Designing a minibinder against a Streptomyces flavin reductase family protein

The target was a flavin reductase family protein from Streptomyces.

Target sequence: MSGTRLAATALRADAFRDALARYPAGVVVVTTSCQGRRAAVIIASFTSASLDPPLISYCLKKDSSSGSALIESEWFAVNFLSDSQSDVAAGCSRSDVDRFSVAGVWSTGSHGLPFLEGATVHLMCRRERVIEVGDHFLIVGAVADVRVTENRNPLLCCRRSYAGVEKTMSRNQRTI

Starting binder sequence: SLSAEEKMKIFYETLDEVKNSKQLLYDLQDELIALIKNSSGDDKRLYQLLLVRVVMEVVKRFPNDN

Modelled complex:
């Protein structure tokens, strides 16, 4: 009974955000082109949803000014950033720059989709569902194409992952 | 000559000071980008991770701009 009552007590928003920051996640940029206008949104909520059929999901803030194109477009790309692309992540988080000009090299692929050169993985997705979930939309995409670039390390988001990743990298370098 | 722990302490003190200002967060991003360009090895990797941490702070605090 105590646990149920604690769950009914208001959860501090900063406590929840602090807890989430401890979960390591890959950094992705979701891109689309809608009526000739390109959009890019940085996302840390990307996950797989199904293997068969191949589905992924991510969460998009309802009032995202860059994200309205993602709700309207049929197609989008997911770009898994490499550890050399933190500047692309920074550019894609800002409202004071043209995201496609400030950092990174972007090619245009199928359906006019922007693809980030140097990303570790590229997914081409068809938007399948848009589900309202609190202050976000949960976007489900059906994966139509996958490209993997070998020998690239992912860009990670985690407050505490630095020490663990560095120790692993240093140990591997020593064995070589 | 600062250790990774000392650099992280200074970073989080700075982040706490600037986290409510979009422009100051952007300035911190620019500073970290410059540090990345002028660093190698373990220092460069640390600054890359700290830059991503600032990126996520911006996205969290100013989600309408994402």

All the structures and binding effects described here came from computational prediction, not from laboratory measurement.

Round one tried Y26E+R45S, a variant predicted to bind far less avidly than the baseline, the starting design. The binder's Tyr26, in helix 2, had rested against target Arg94 and Asp96 and hydrogen-bonded to Arg94 and Ser95, while Arg45, in helix 3, had only grazed target Tyr162 and Gln173. The variant had no reliable bound position. Trading a well-seated ring for a negative charge near Asp96 seemed the likelier cause, although the pair could not establish that.

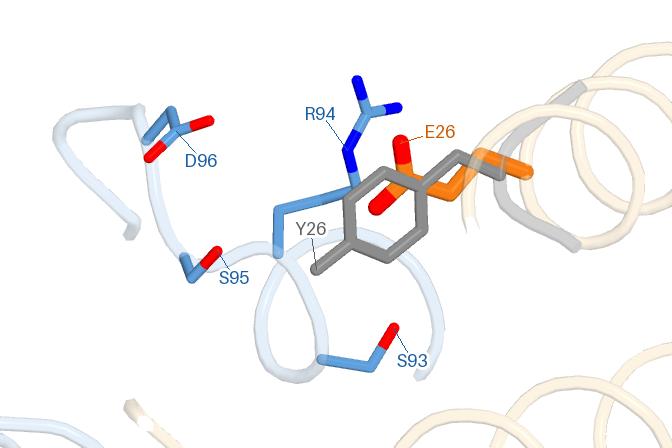
Y26E beside target Arg94, Ser95 and Asp96, with the old side chain in gray, the new one in orange and target residues in blue. The close-ups each come from a single predicted structure, whose polar contacts are dashed; the text counts only contacts that most of the models share.

With I33P, in round two, predicted binding came out far weaker than for the baseline. The binder's Ile33 had barely reached target Ala90, yet the variant could not be placed with confidence. Proline lacks the backbone amide hydrogen that a helix needs, so it probably disturbed helix 2, which also carried Tyr26, Gln29 and Asp30.

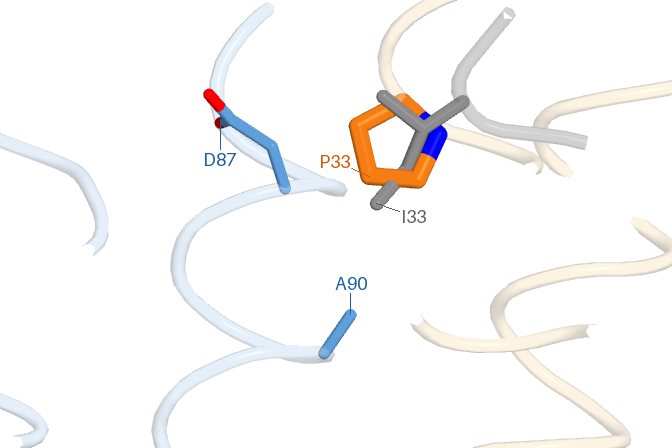
I33P, laid onto the earlier design's pose, near target Asp87 and Ala90.

In round three, D30K+V58G likely made the binder much looser. Its Asp30 had formed a salt bridge with target Arg94, and Val58, in helix 3, had packed against target Ser93. No dependable complex emerged. Lysine would face a like charge, while glycine would give up packing and favor a floppier helix, so either could have been responsible.

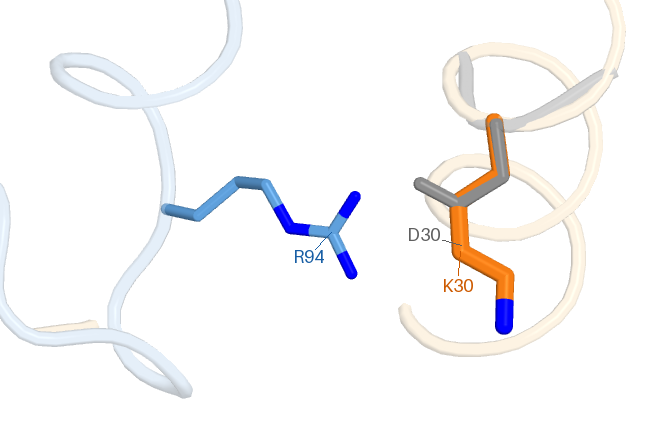
D30K, laid onto the earlier design's pose, beside target Arg94.

Swapped into the baseline in round four, D42L left predicted binding essentially unaltered. The binder's Asp42, in helix 3, had sat close to the like charge of target Glu166. Leucine removed that pairing and leaned on target Met169, as Arg45 now did too. These seemingly favorable contacts brought no clear benefit, and the substitution was not kept.

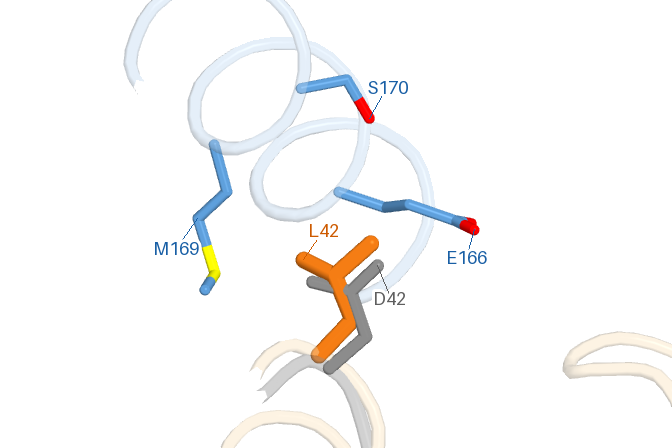
D42L among target Glu166, Met169 and Ser170.

With K22M+Q29R, in round five, the binder's modelled hold loosened drastically. Both positions lay in helix 2, where Lys22 had only brushed target Ser95, but Gln29 had packed against target Ala90 and Arg94 and hydrogen-bonded to Ser93. The variant found no convincing placement. A long, positive arginine may have fitted poorly beside Arg94, though the methionine could also have contributed.

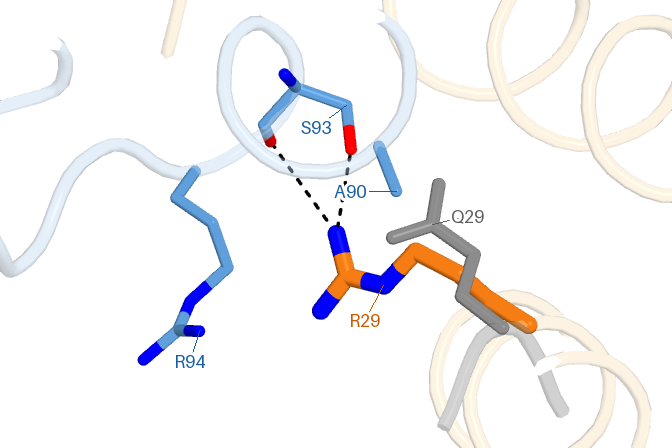
Q29R beside target Ala90, Ser93 and Arg94.

Round six evaluated Q29I+P63K, which badly hurt predicted binding. Isoleucine could not reproduce the hydrogen bond of Gln29 and scarcely reached target Ala90 and Ser93. In the binder's tail, Pro63 had rested on target Lys61, whereas lysine merely skimmed target Asp63. The tail also lost contacts with target Ser95, Arg99 and Ile42. Gains by binder Lys22 and Val55 apparently could not compensate, and the blame could not be divided between the substitutions.

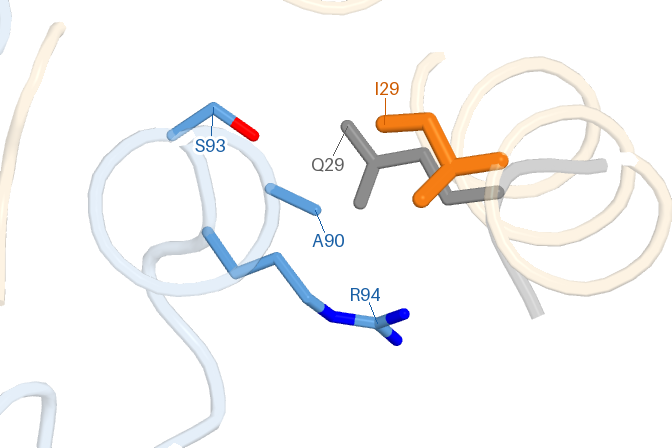
Q29I beside target Ala90, Ser93 and Arg94.

The Y26A variant of round seven was expected to bind far less avidly than the baseline. Alanine removed the ring and hydroxyl that the binder had presented to the target loop from Arg94 to Asp96, and the complex became uncertain. Because this substitution stood alone and added no charge, it suggested that losing the tyrosine was damaging enough in itself.

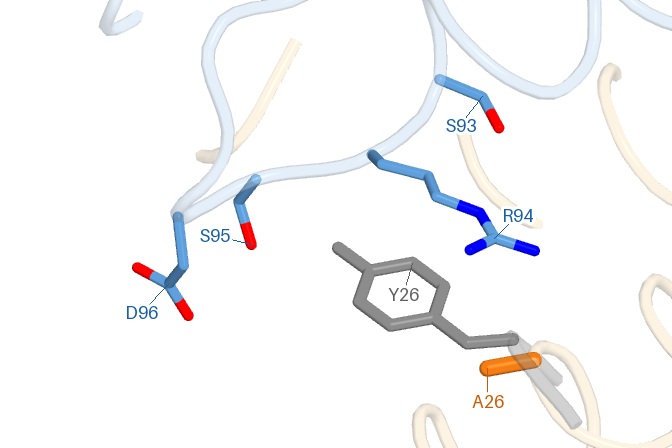
Y26A beside target Ser93, Arg94, Ser95 and Asp96.

With Y26L+P63S, in round eight, computed binding came out much weaker, with no trustworthy bound arrangement. Leucine offered hydrophobic bulk, but neither a flat ring to lie against target Arg94 nor a hydroxyl for Ser95. Serine replaced the rigid proline that had met target Lys61. The result fitted a need for tyrosine, but with both sites changed it did not test leucine cleanly.

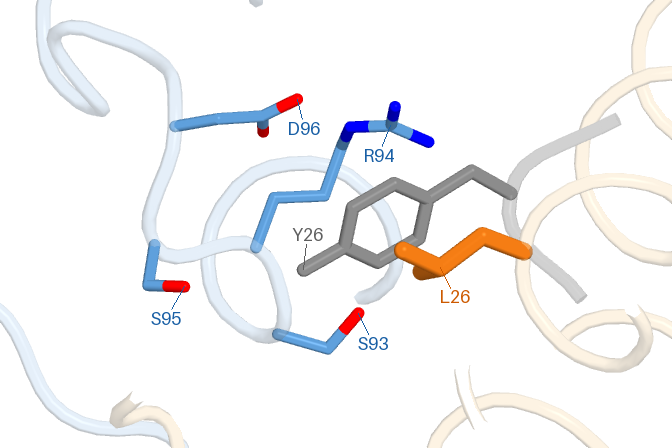
Y26L beside target Ser93, Arg94, Ser95 and Asp96.

In round nine, D65L likely made the binder looser than the baseline. Its tail residue Asp65 had packed on target Ser95 and hydrogen-bonded through its backbone to Arg99. Leucine made only glancing contact there. The backbone bond from binder Asn64 to target Ser65 also disappeared, as did the packing of binder Lys60 on target Arg17. A small acidic residue seemed better suited to these polar, positively charged surroundings.

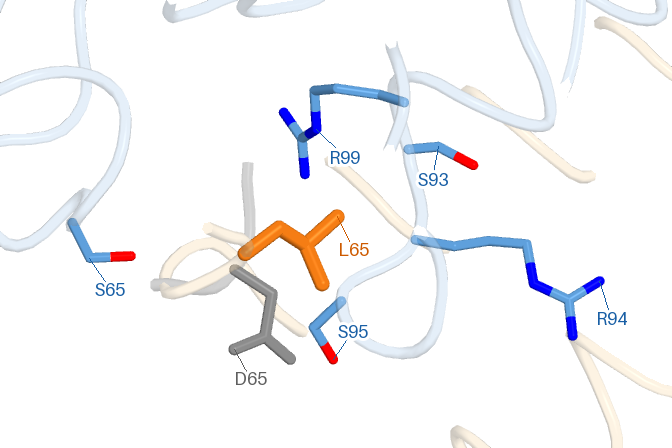
D65L near target Ser65, Ser93, Ser95 and Arg99.

Introduced in round ten, D42Q+K60M boosted predicted binding. Glutamine removed the negative charge near target Glu166 and hardly touched that residue. Methionine, late in helix 3, kept the packing of Lys60 on target Arg17 without its positive charge. The tail gained hydrogen bonds too, from Asn64 to target Lys61 and from Asn66 to target Ser66. Relief of repulsion was a plausible reason, although removing the charge at position 42 had not sufficed with leucine. Neither substitution was isolated, and both entered the baseline.

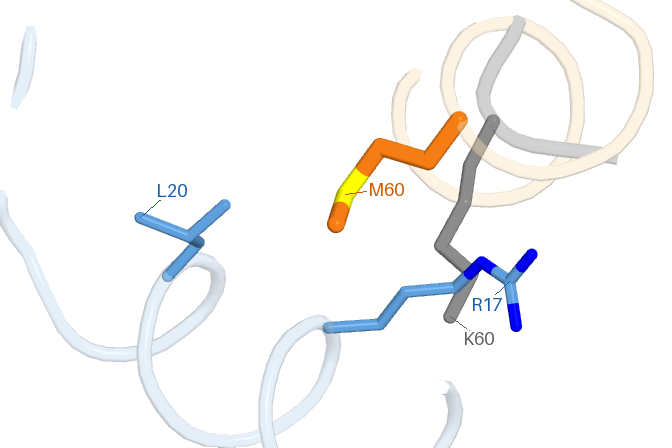
K60M beside target Arg17 and Leu20.

With P63I, in round eleven, the predicted hold loosened sharply. Isoleucine still packed on target Lys61, but binder Asn64 lost its hydrogen bonds to target Lys61 and Ser65, and Asp65 left target Ser95. New bonds from Asn66 to target Ser66 and Arg99 did not make up the difference. Proline's value therefore seemed to lie in shaping the tail's backbone so that its neighbors met their partners.

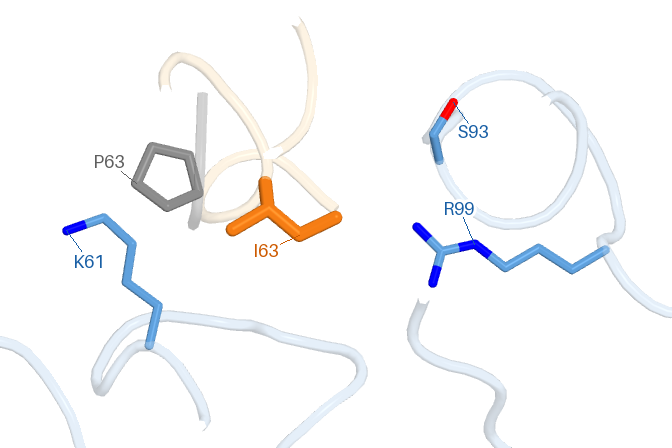
P63I near target Lys61, Ser93 and Arg99.

Round twelve examined R53I+N64S, which helped predicted binding. In helix 3, Arg53 had only grazed target Ala21. Isoleucine instead packed on target Arg159, and binder Glu57 gained a salt bridge to that same arginine, perhaps because a competing positive charge had gone. In the tail, serine kept the bonds of Asn64 to target Lys61 and Ser65 and turned packing on target Asp63 into a hydrogen bond. Either site could have supplied the gain, and both substitutions were carried forward.

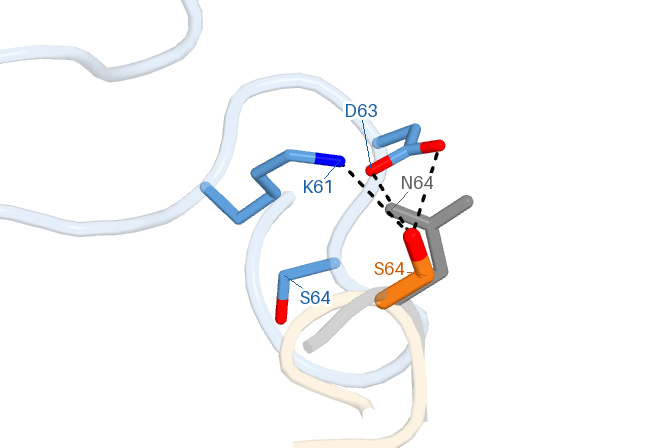
N64S beside target Lys61, Asp63 and Ser64.

The Q42N+E57S variant of round thirteen was likely to bind about as well as the baseline. The binder's Gln42 had barely met target Glu166, and Glu57 had paired with target Arg159, but neither replacement kept a steady contact. Losing the salt bridge at no evident cost suggested that it was dispensable, unless the asparagine offset the loss. The baseline stayed as it was.

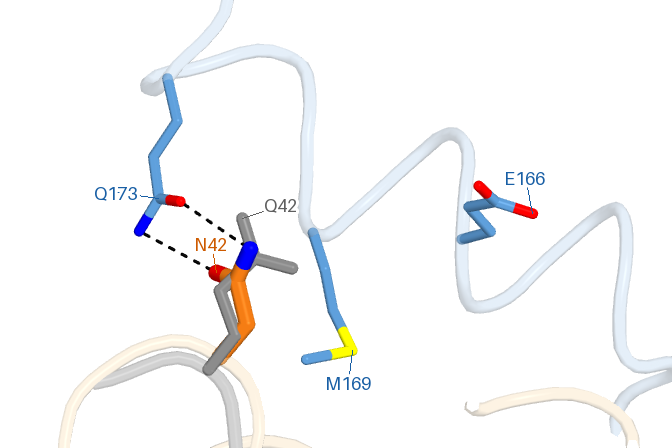
Q42N near target Glu166, Met169 and Gln173.

With K22T+V52I, in round fourteen, modelled binding came out far weaker. Threonine gave up the faint contact of Lys22 with target Ser95. In helix 3, isoleucine retained the packing of Val52 on target Leu155 and Cys157 and also reached Ser86, but the binder shifted. Its Val55, Val59 and Ser64 lost contacts with target Ser93, Ile42 and Lys61, respectively. An extra carbon may have overfilled a snug site, though an effect of the threonine could not be excluded.

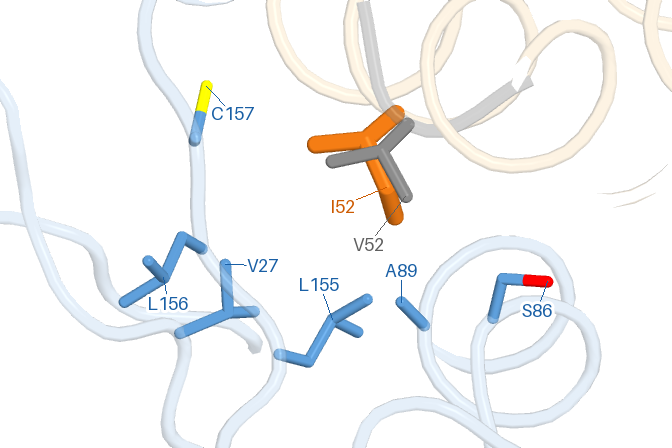
V52I among target Val27, Ser86, Leu155 and Cys157.

In round fifteen, L49E likely made the binder tighter. Its Leu49, in helix 3, had packed on target Tyr162 in the starting design but by now hardly reached it. Glutamate formed a salt bridge with target Arg160. Since this substitution came alone, the gain could be assigned to it, presumably because an underused hydrophobic side chain gave way to a complementary charge. It joined the baseline.

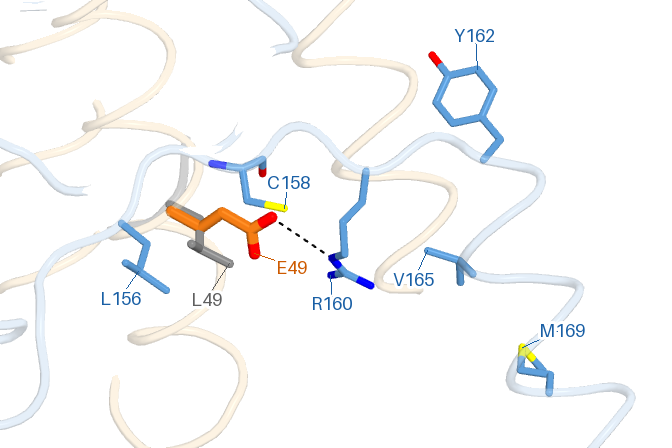
L49E near target Arg160, Tyr162 and Val165.

Placed into the baseline in round sixteen, P63T impaired predicted binding. Threonine made no steady contact where proline had met target Lys61, and binder Ser64 lost its hydrogen bonds to target Lys61 and Asp63. New contacts, including binder Gln29 to target Arg94 and binder Ser64 to target Ser95, did not rescue it. As with isoleucine, the tail seemed to rearrange once the proline was gone, and the substitution was dropped.

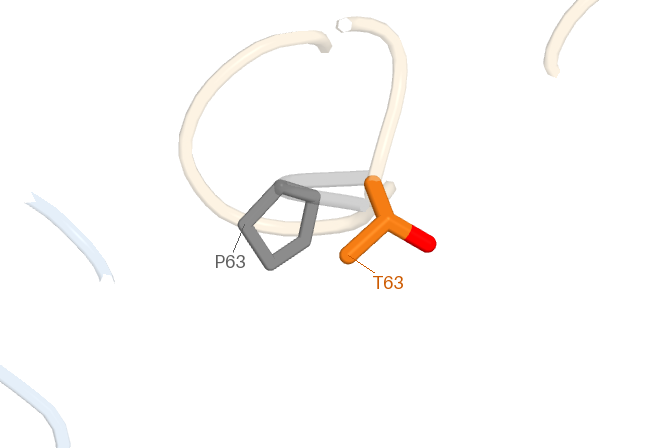
P63T, with the old binder laid onto the new pose and no target residue close enough to be drawn.

The best design overall was the baseline from round fifteen, carrying D42Q+L49E+R53I+K60M+N64S. It was predicted to bind far better than the starting design, with a confidently modelled interface.

Final binder sequence: SLSAEEKMKIFYETLDEVKNSKQLLYDLQDELIALIKNSSGQDKRLYQELLVIVVMEVVMRFPSDN

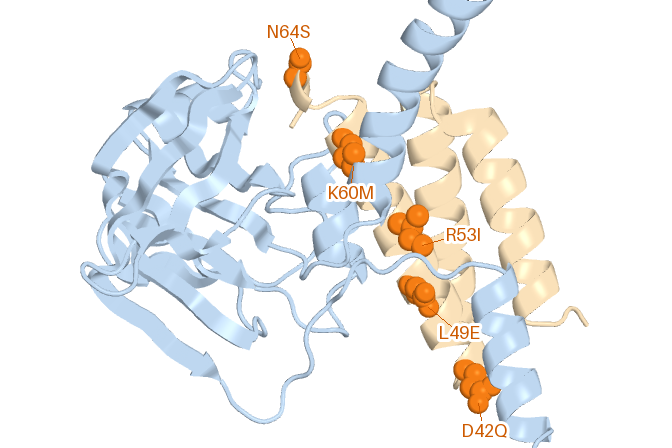
The whole final complex, with the target in pale blue, the binder in pale orange and side chains that differ from the start as orange spheres.

Taken together, the predictions favored a binder whose helix 2 met the target around Arg94 with an aromatic hydrogen-bonding residue, a neutral amide and an acid: Tyr26, Gln29 and Asp30. The evidence was firmest for tyrosine, since the other two were changed only in pairs. Helix 3 supplied the hydrophobic face, with Leu51, Val52, Val55, Met56, Val58 and Val59 covering target Ile42, Ala89, Ala90, Ser93, Leu155 and Cys157, although most of these binder positions were never varied.

Around that face, the predictions favored an acid at binder position 49 for target Arg160 and, less certainly, uncharged residues at 53 and 60, where the final design packed on target Arg159 and Leu20. Position 42 appeared tolerant. The tail fared best with Pro63 to set its shape, a small polar residue at 64 for target Lys61 and Asp63, and Asp65 near target Arg99. The predictions argued against proline within helix 2, replacing Tyr26 or Pro63, and leucine at 65. From paired substitutions only, they also cautioned against positive charges facing target Arg94, extra bulk at binder position 52 and glycine at 58.